# Nanobody mutations against a kyphoscoliosis peptidase-like protein

A helical phenylalanine, touched by both CDR1 and CDR3 of the starting nanobody, marks this site on kyphoscoliosis peptidase-like isoform X1 from Neognathae. None of these binders has been made or tested, and all structures and binding effects are predictions.

Target sequence: MSVQAIVPLITAKSQSKLEMVRAIWFWLCHNIEYDVDGFLGLSEKIHMPEQVLQTGRAVCSGYAHLCCEMCREAGLSSVEIPGFSRGPCARGGRQCQQQKSSHMWNAVQLEGQWWFLDACWGAGTVDTESRLFVPRHDDFFFLTDPEHFIETHWPEDPAWQLLQPSISREDFEQRVFKTSEFFRLQLCLLSPNTSLLRTGK

Starting nanobody: QVQLQESGGGLVQAGGSLRLSCAASGTDGFINFMGWYRQAPGKEREFVATIGFLGRTNYADSVKGRFTISRDNAKNTVYLQMNSLKPEDTAVYYCAVGVITTGARTYWGQGTQVTVSS

Here is the predicted structure of the unmutated complex.
Amino acid sequence: MSVQAIVPLITAKSQSKLEMVRAIWFWLCHNIEYDVDGFLGLSEKIHMPEQVLQTGRAVCSGYAHLCCEMCREAGLSSVEIPGFSRGPCARGGRQCQQQKSSHMWNAVQLEGQWWFLDACWGAGTVDTESRLFVPRHDDFFFLTDPEHFIETHWPEDPAWQLLQPSISREDFEQRVFKTSEFFRLQLCLLSPNTSLLRTGK
Amino acid sequence: QVQLQESGGGLVQAGGSLRLSCAASGTDGFINFMGWYRQAPGKEREFVATIGFLGRTNYADSVKGRFTISRDNAKNTVYLQMNSLKPEDTAVYYCAVGVITTGARTYWGQGTQVTVSS
């Protein structure tokens, strides 16, 4: 199965570029699993789109490469962005030791504006004890606002921060780590509690 | 509108078998994946098994070799054959179906209780 075969199938009902990029990202998150053995150096990393499609596995660059190829097939303007990421602390709180690793993700242009995508982090996590991929879909990494995305993703090229002004490596490293759950909880707290107030509870 | 009909849960003794099924209807969208998750009391919902568009299956380590996922594309139905059941498999099992239409999202069943007595 090729990109040229898959993209028309998954975008058949899409009526906009936004809906096409959603279809592509959602497909990647649920059809590709992380290449833990390649990440750990136990095998060759699976990062080329043909290999990713053949095996159903990818390291972060494989997700980014395939995402970019699928977006191109759909007629979307997209890029691959190399950089570094930082994950959640193993213990949290005052004993937190931040994890940093090289990473790759995407941006897509919609109506003249760039938005970030991370299909790798959207697909799941790696369990640190078992060293296994754990599928866990996370919509936070779909079209993420640059001001939120910078909390975990540092691009090699500062132009791809999409911030004005851009931040320094030192500022990035000194920031308090925030998970996607933190941002989702803020959205939940902003949800109206009006049904309770309107009923007089 | 996507509707999911789950069946096959129940009470079974350790070492026994159950077969869950979940039929998806109400859409002509692309079915991206079908799968099963479970939630035991006081625990977070956890992954059990999925079967993707390309027919690739994925299993949680705790169920590999005992559970088998399959799908019937003509009926848009996913099955979970659960063999050699253990008390720790006791949970509410949820069908999950990823559908791509104008948008893309996961739909969840109402859940079916599986209880494995020791």

Numbering is sequential along each chain, and all mutations are in the binder.

## 1. Thr101Glu

Thr101 in CDR3 grazes target Lys13 and Ser14. Per the model, binding after Thr101Glu moves upward from the start, and the mutation is kept. The glutamate's contacts are equally faint, so longer-range attraction to Lys13 may be responsible.

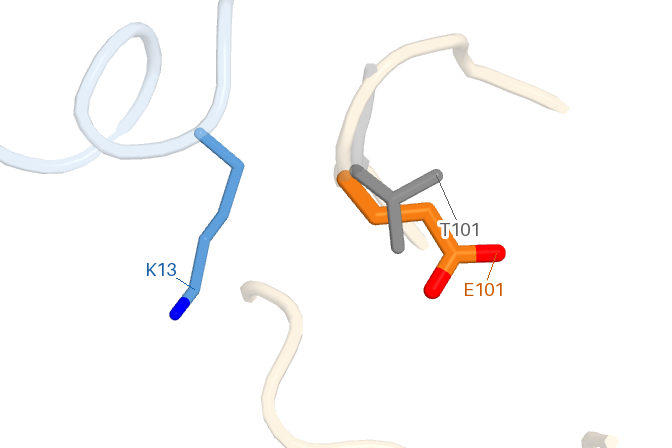
Thr101Glu near target Lys13, with the old side chain gray, the new one orange and the target blue. Throughout, dashed lines are the polar contacts of just the one model drawn; the discussion ignores those that don't recur across predictions.

## 2. Gly52Asn

Gly52 in CDR2 brushes target Asn31. Once Gly52Asn is introduced, the nanobody becomes a tighter predicted binder, and the mutation is carried forward. Asn52 hydrogen-bonds to the target's His30 backbone and rests against Asn31, which also gains a backbone hydrogen bond with binder Leu54. The amide probably anchors the loop.

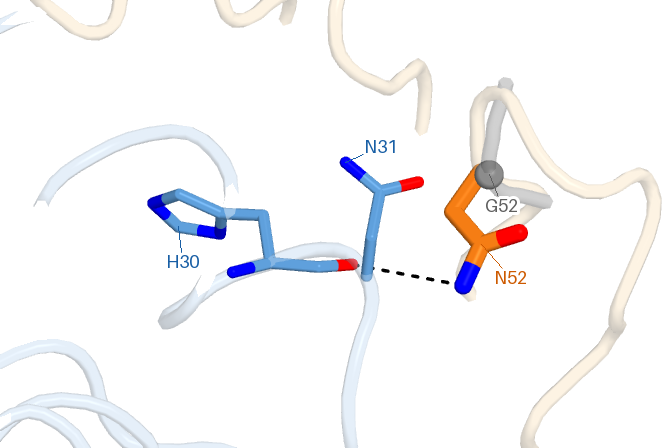
Gly52Asn with target His30 and Asn31.

## 3. Arg56His/Asn58Gln/Gly98Ile

In CDR2, Arg56 lies along target Thr55 and Gly56, and Asn58 hydrogen-bonds to target Glu33. Gly98 in CDR3 skims target Phe26. Predicted affinity falls far below that of the best design so far. No reliable binding arrangement emerges, and no single mutation can be blamed.

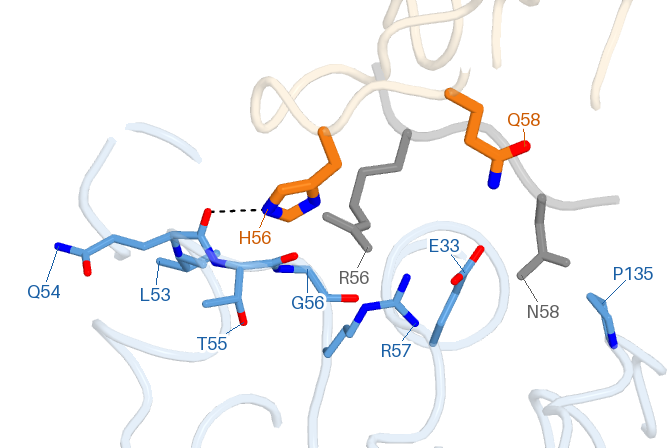
Arg56His/Asn58Gln near target Glu33 and Leu53 through Arg57.

## 4. Arg105Thr

Arg105 in CDR3 lightly touches target Arg22 and Phe26. Modelled binding after Arg105Thr moves neither up nor down, so arginine stays. Threonine only grazes Phe26, suggesting that the charge matters little here.

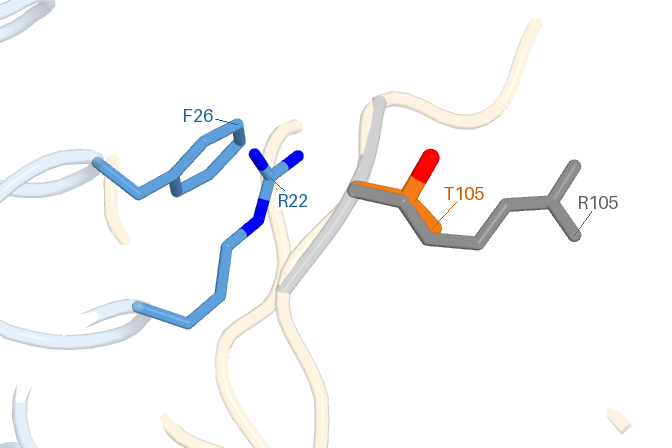
Arg105Thr with target Arg22 and Phe26.

## 5. Phe33Tyr

Phe33 in CDR1 leans against target His30. With Phe33Tyr, the nanobody becomes a much weaker predicted binder, and the mutation is dropped. Tyrosine also reaches target Phe26, but binder Phe53 leaves target Trp27 and binder Leu54 loses its backbone hydrogen bond. The added hydroxyl may unsettle neighboring CDR2.

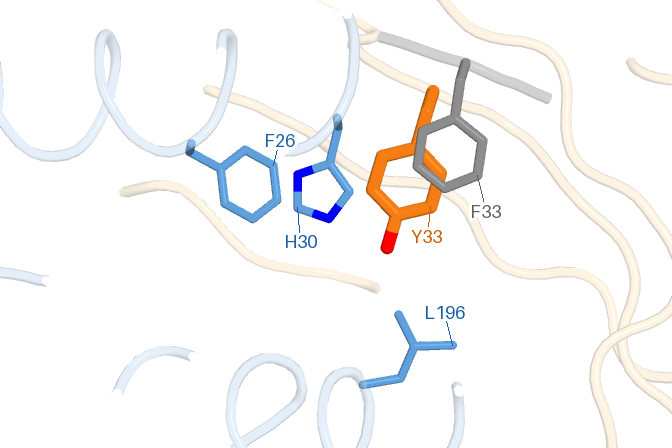
Phe33Tyr with target Phe26, His30 and Leu196.

## 6. Asn58Tyr

Asn58 hydrogen-bonds to target Glu33. Computed affinity with Asn58Tyr stays level with the best design so far, which is unchanged. The ring rests against Glu33 without that bond, perhaps an even trade.

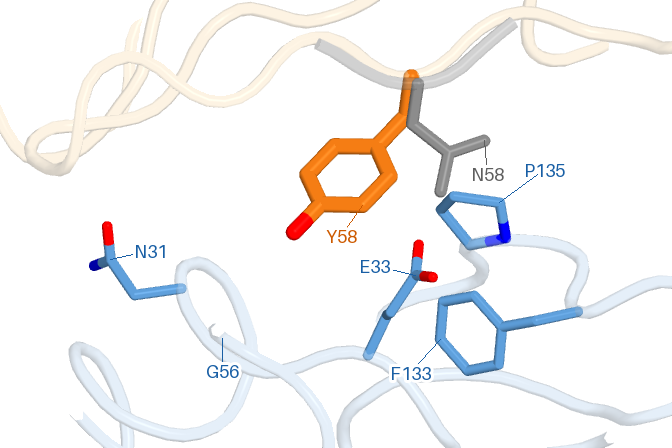
Asn58Tyr near target Glu33, Phe133 and Pro135.

## 7. Phe33Tyr/Asn58Tyr/Thr106Glu

Phe33 contacts target His30, Asn58 bonds to target Glu33, and Thr106 in CDR3 brushes target Phe26 and His30. Per the model, binding moves upward, and all three mutations are kept.

Tyr33 spans Phe26 and His30, while Tyr58 now hydrogen-bonds to Glu33 and covers target Phe133 and Pro135. Glu106 has no lasting target contact. Neither tyrosine helped alone and Thr106Glu is not tried separately, so the gain can be credited only to the combination.

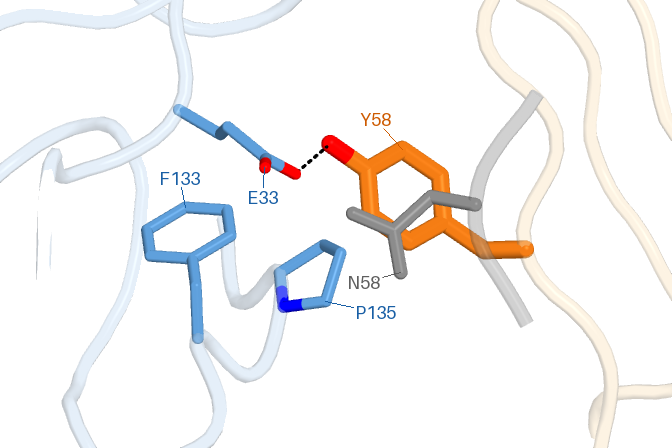
Asn58Tyr with target Glu33, Phe133 and Pro135.

## 8. Ala104Ile

Ala104 in CDR3 nestles against target Arg22 and Phe26, and its backbone hydrogen-bonds to Arg22. Once Ala104Ile is introduced, predicted binding weakens, so alanine stays. Isoleucine retains only Phe26, and binder Asn32 loses its hold on target Phe26 and Trp27. The branched side chain probably props the surfaces apart.

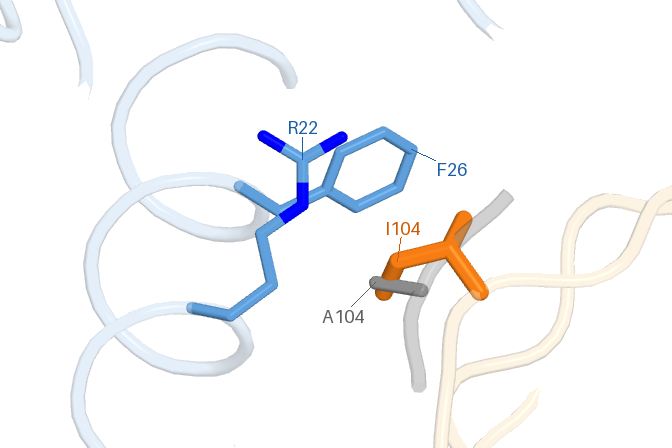
Ala104Ile with target Arg22 and Phe26.

## 9. Phe30Leu/Tyr33His/Leu54Val

In CDR1, Phe30 covers target Ile6, Leu9, Ile10 and Trp27, and Tyr33 meets target Phe26 and His30. Leu54 in CDR2 contacts target Trp27 and Asn31. Predicted affinity declines steeply from the best design so far, and the set is discarded.

His33 adds a hydrogen bond to His30, but Leu30 and Val54 scarcely reach the target, and binder Asn32 and Asn52 lose their bonds to its backbone. Reduced hydrophobic coverage is a plausible cause, though the effects cannot be separated.

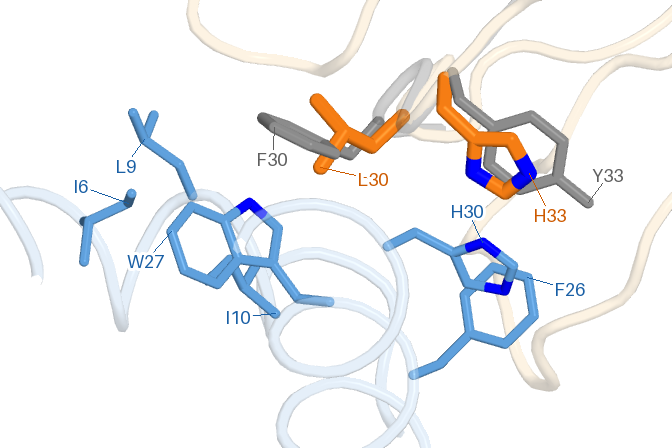
Phe30Leu/Tyr33His near target Ile6, Leu9, Ile10, Phe26, Trp27 and His30.

## 10. Thr102Asn

Thr102 in CDR3 rests against target Gln15. Modelled binding after Thr102Asn moves neither way, and threonine remains. Asparagine makes the same contact, so either small polar residue seems adequate.

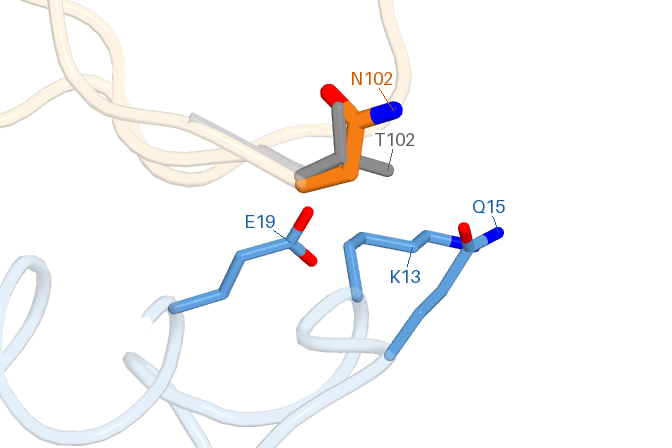
Thr102Asn near target Lys13, Gln15 and Glu19.

## 11. Asn52Gly

Asn52 bonds to the target's His30 backbone and touches Asn31. With glycine restored, the nanobody becomes a much weaker predicted binder, so asparagine stays. The His30 bond disappears, as do binder Leu54's contacts with Asn31. This mirrors round 2 and supports an anchoring role.

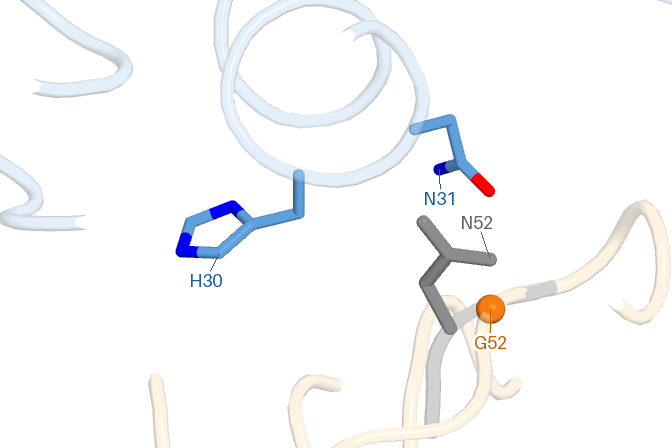
Asn52Gly with target His30 and Asn31.

## 12. Ile100Asp

Ile100 in CDR3 sits among target Ile10, Ala23, Phe26 and Trp27. Computed affinity with Ile100Asp drops far below the best design so far, and the mutation is rejected. The binder shifts, and aspartate forms a salt bridge with target Arg22, keeping only Phe26 of the old contacts. That ion pair apparently cannot repay the lost hydrophobic burial.

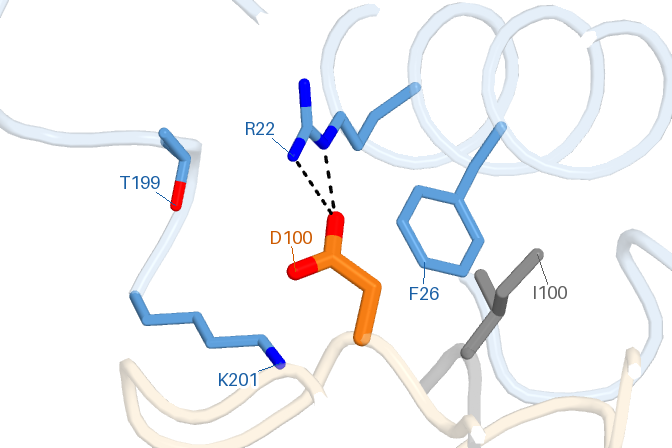
Ile100Asp near target Arg22 and Phe26, with the old binder laid onto the new pose.

## 13. Arg56Lys

Arg56 now forms a salt bridge with target Glu33 and hydrogen-bonds to the target backbone at Thr55 and Gly56, close to the target's like-charged Arg57. Per the model, binding after Arg56Lys holds steady, and arginine is retained. Lysine keeps the salt bridge, and relief from repulsion may offset the lost backbone bonds.

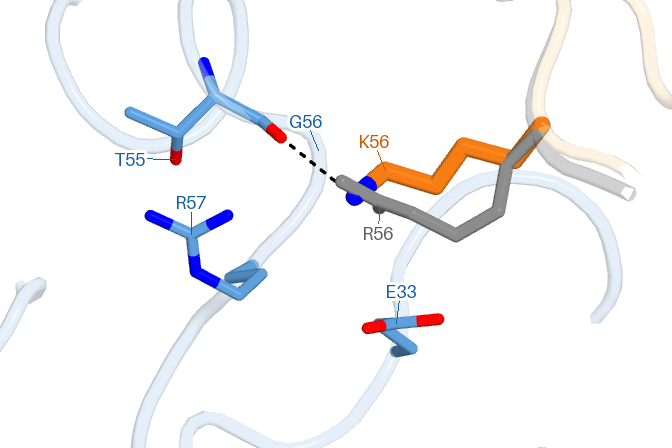
Arg56Lys with target Glu33, Thr55, Gly56 and Arg57.

## 14. Arg105Leu

Arg105 only skims target Phe26. Once Arg105Leu is introduced, predicted binding becomes much weaker, and leucine is not adopted. The model finds no dependable pose, which so faint a contact does not explain. Since threonine was tolerated, this position may prefer a polar residue.

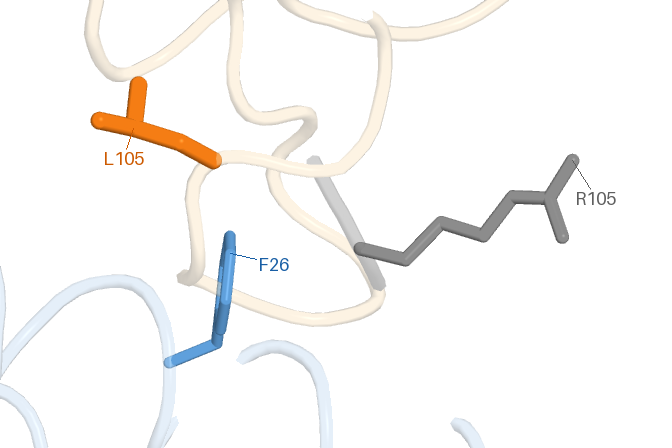
Arg105Leu near target Phe26, with the variant laid onto the earlier design's pose.

## 15. Asp28Phe/Phe53Leu/Ile100Leu

Asp28 in CDR1 contacts target Lys13. Phe53 in CDR2 touches target Met1 and makes a backbone hydrogen bond to Asn31, while Ile100 fills the hydrophobic patch beside target Phe26. Predicted affinity declines sharply, and the best design so far stands. The variant cannot be placed with confidence, leaving each mutation's share unknown.

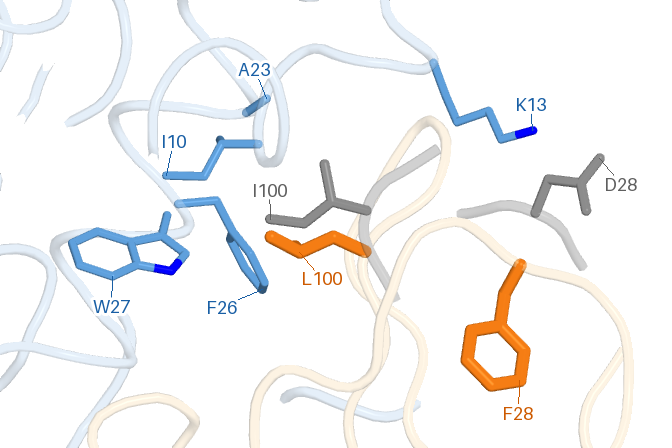
Asp28Phe/Ile100Leu near target Ile10, Lys13, Ala23, Phe26 and Trp27.

## 16. Leu54Ala

Leu54 lies against target Trp27 and Asn31, and its backbone hydrogen-bonds to the latter. Modelled binding after Leu54Ala moves far downward, so leucine stays. No convincing complex forms, probably because a methyl group is too short to reach Trp27 and seat the loop.

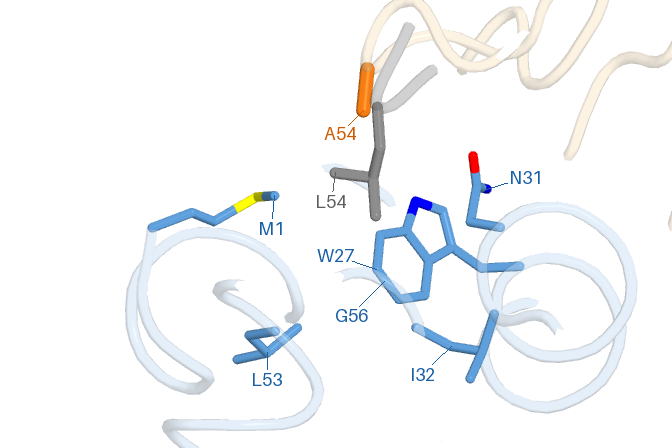
Leu54Ala near target Met1, Trp27 and Asn31, with the variant laid onto the earlier design's pose.

## 17. Phe53Leu

Phe53 contacts target Met1 and bonds to target Asn31 through its backbone. With Phe53Leu alone, the nanobody becomes a much weaker predicted binder, and phenylalanine is retained. The backbone bond survives, but the Met1 contact goes, and binder Phe30 and Leu54 both leave target Trp27. The ring may brace this hydrophobic cluster.

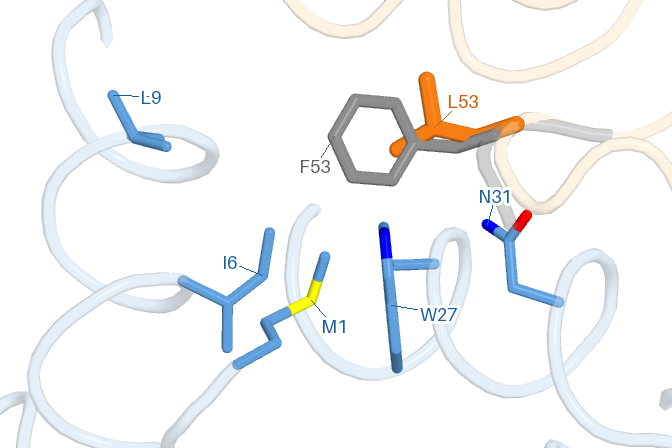
Phe53Leu near target Met1, Ile6, Leu9, Trp27 and Asn31.

## The final design

The best design overall comes from round 7 and carries Phe33Tyr/Gly52Asn/Asn58Tyr/Thr101Glu/Thr106Glu. It is predicted to bind far better than the start, with a confidently modelled interface.

Final nanobody: QVQLQESGGGLVQAGGSLRLSCAASGTDGFINYMGWYRQAPGKEREFVATINFLGRTYYADSVKGRFTISRDNAKNTVYLQMNSLKPEDTAVYYCAVGVIETGAREYWGQGTQVTVSS

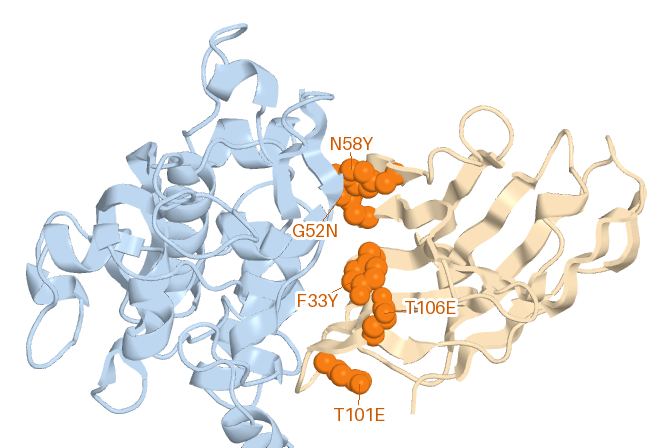
The final complex, with the target pale blue, the binder pale orange and side chains that differ from the start as orange spheres.

## What the target wants

The predictions favor hydrophobic coverage of the target surface around Ile10, Phe26 and Trp27. Binder Ile100 and Leu54 supply it, with aromatic Phe53 alongside. Phe30 also covers this surface, although it is never varied alone.

At target His30 and Asn31, the predictions favor the hydrogen-bonding amide of binder Asn52, and binder Asn32 bonds nearby. Target Glu33 accepts either arginine or lysine at binder position 56, and an acidic residue at binder position 101 suits the region near target Lys13. The binder's tyrosines at 33 and 58 are favored only as part of the set with Glu106.

The changes to avoid in the binder, according to the model, are smaller side chains at 52, 53 or 54, aspartate at 100, branched bulk at 104 and leucine at 105.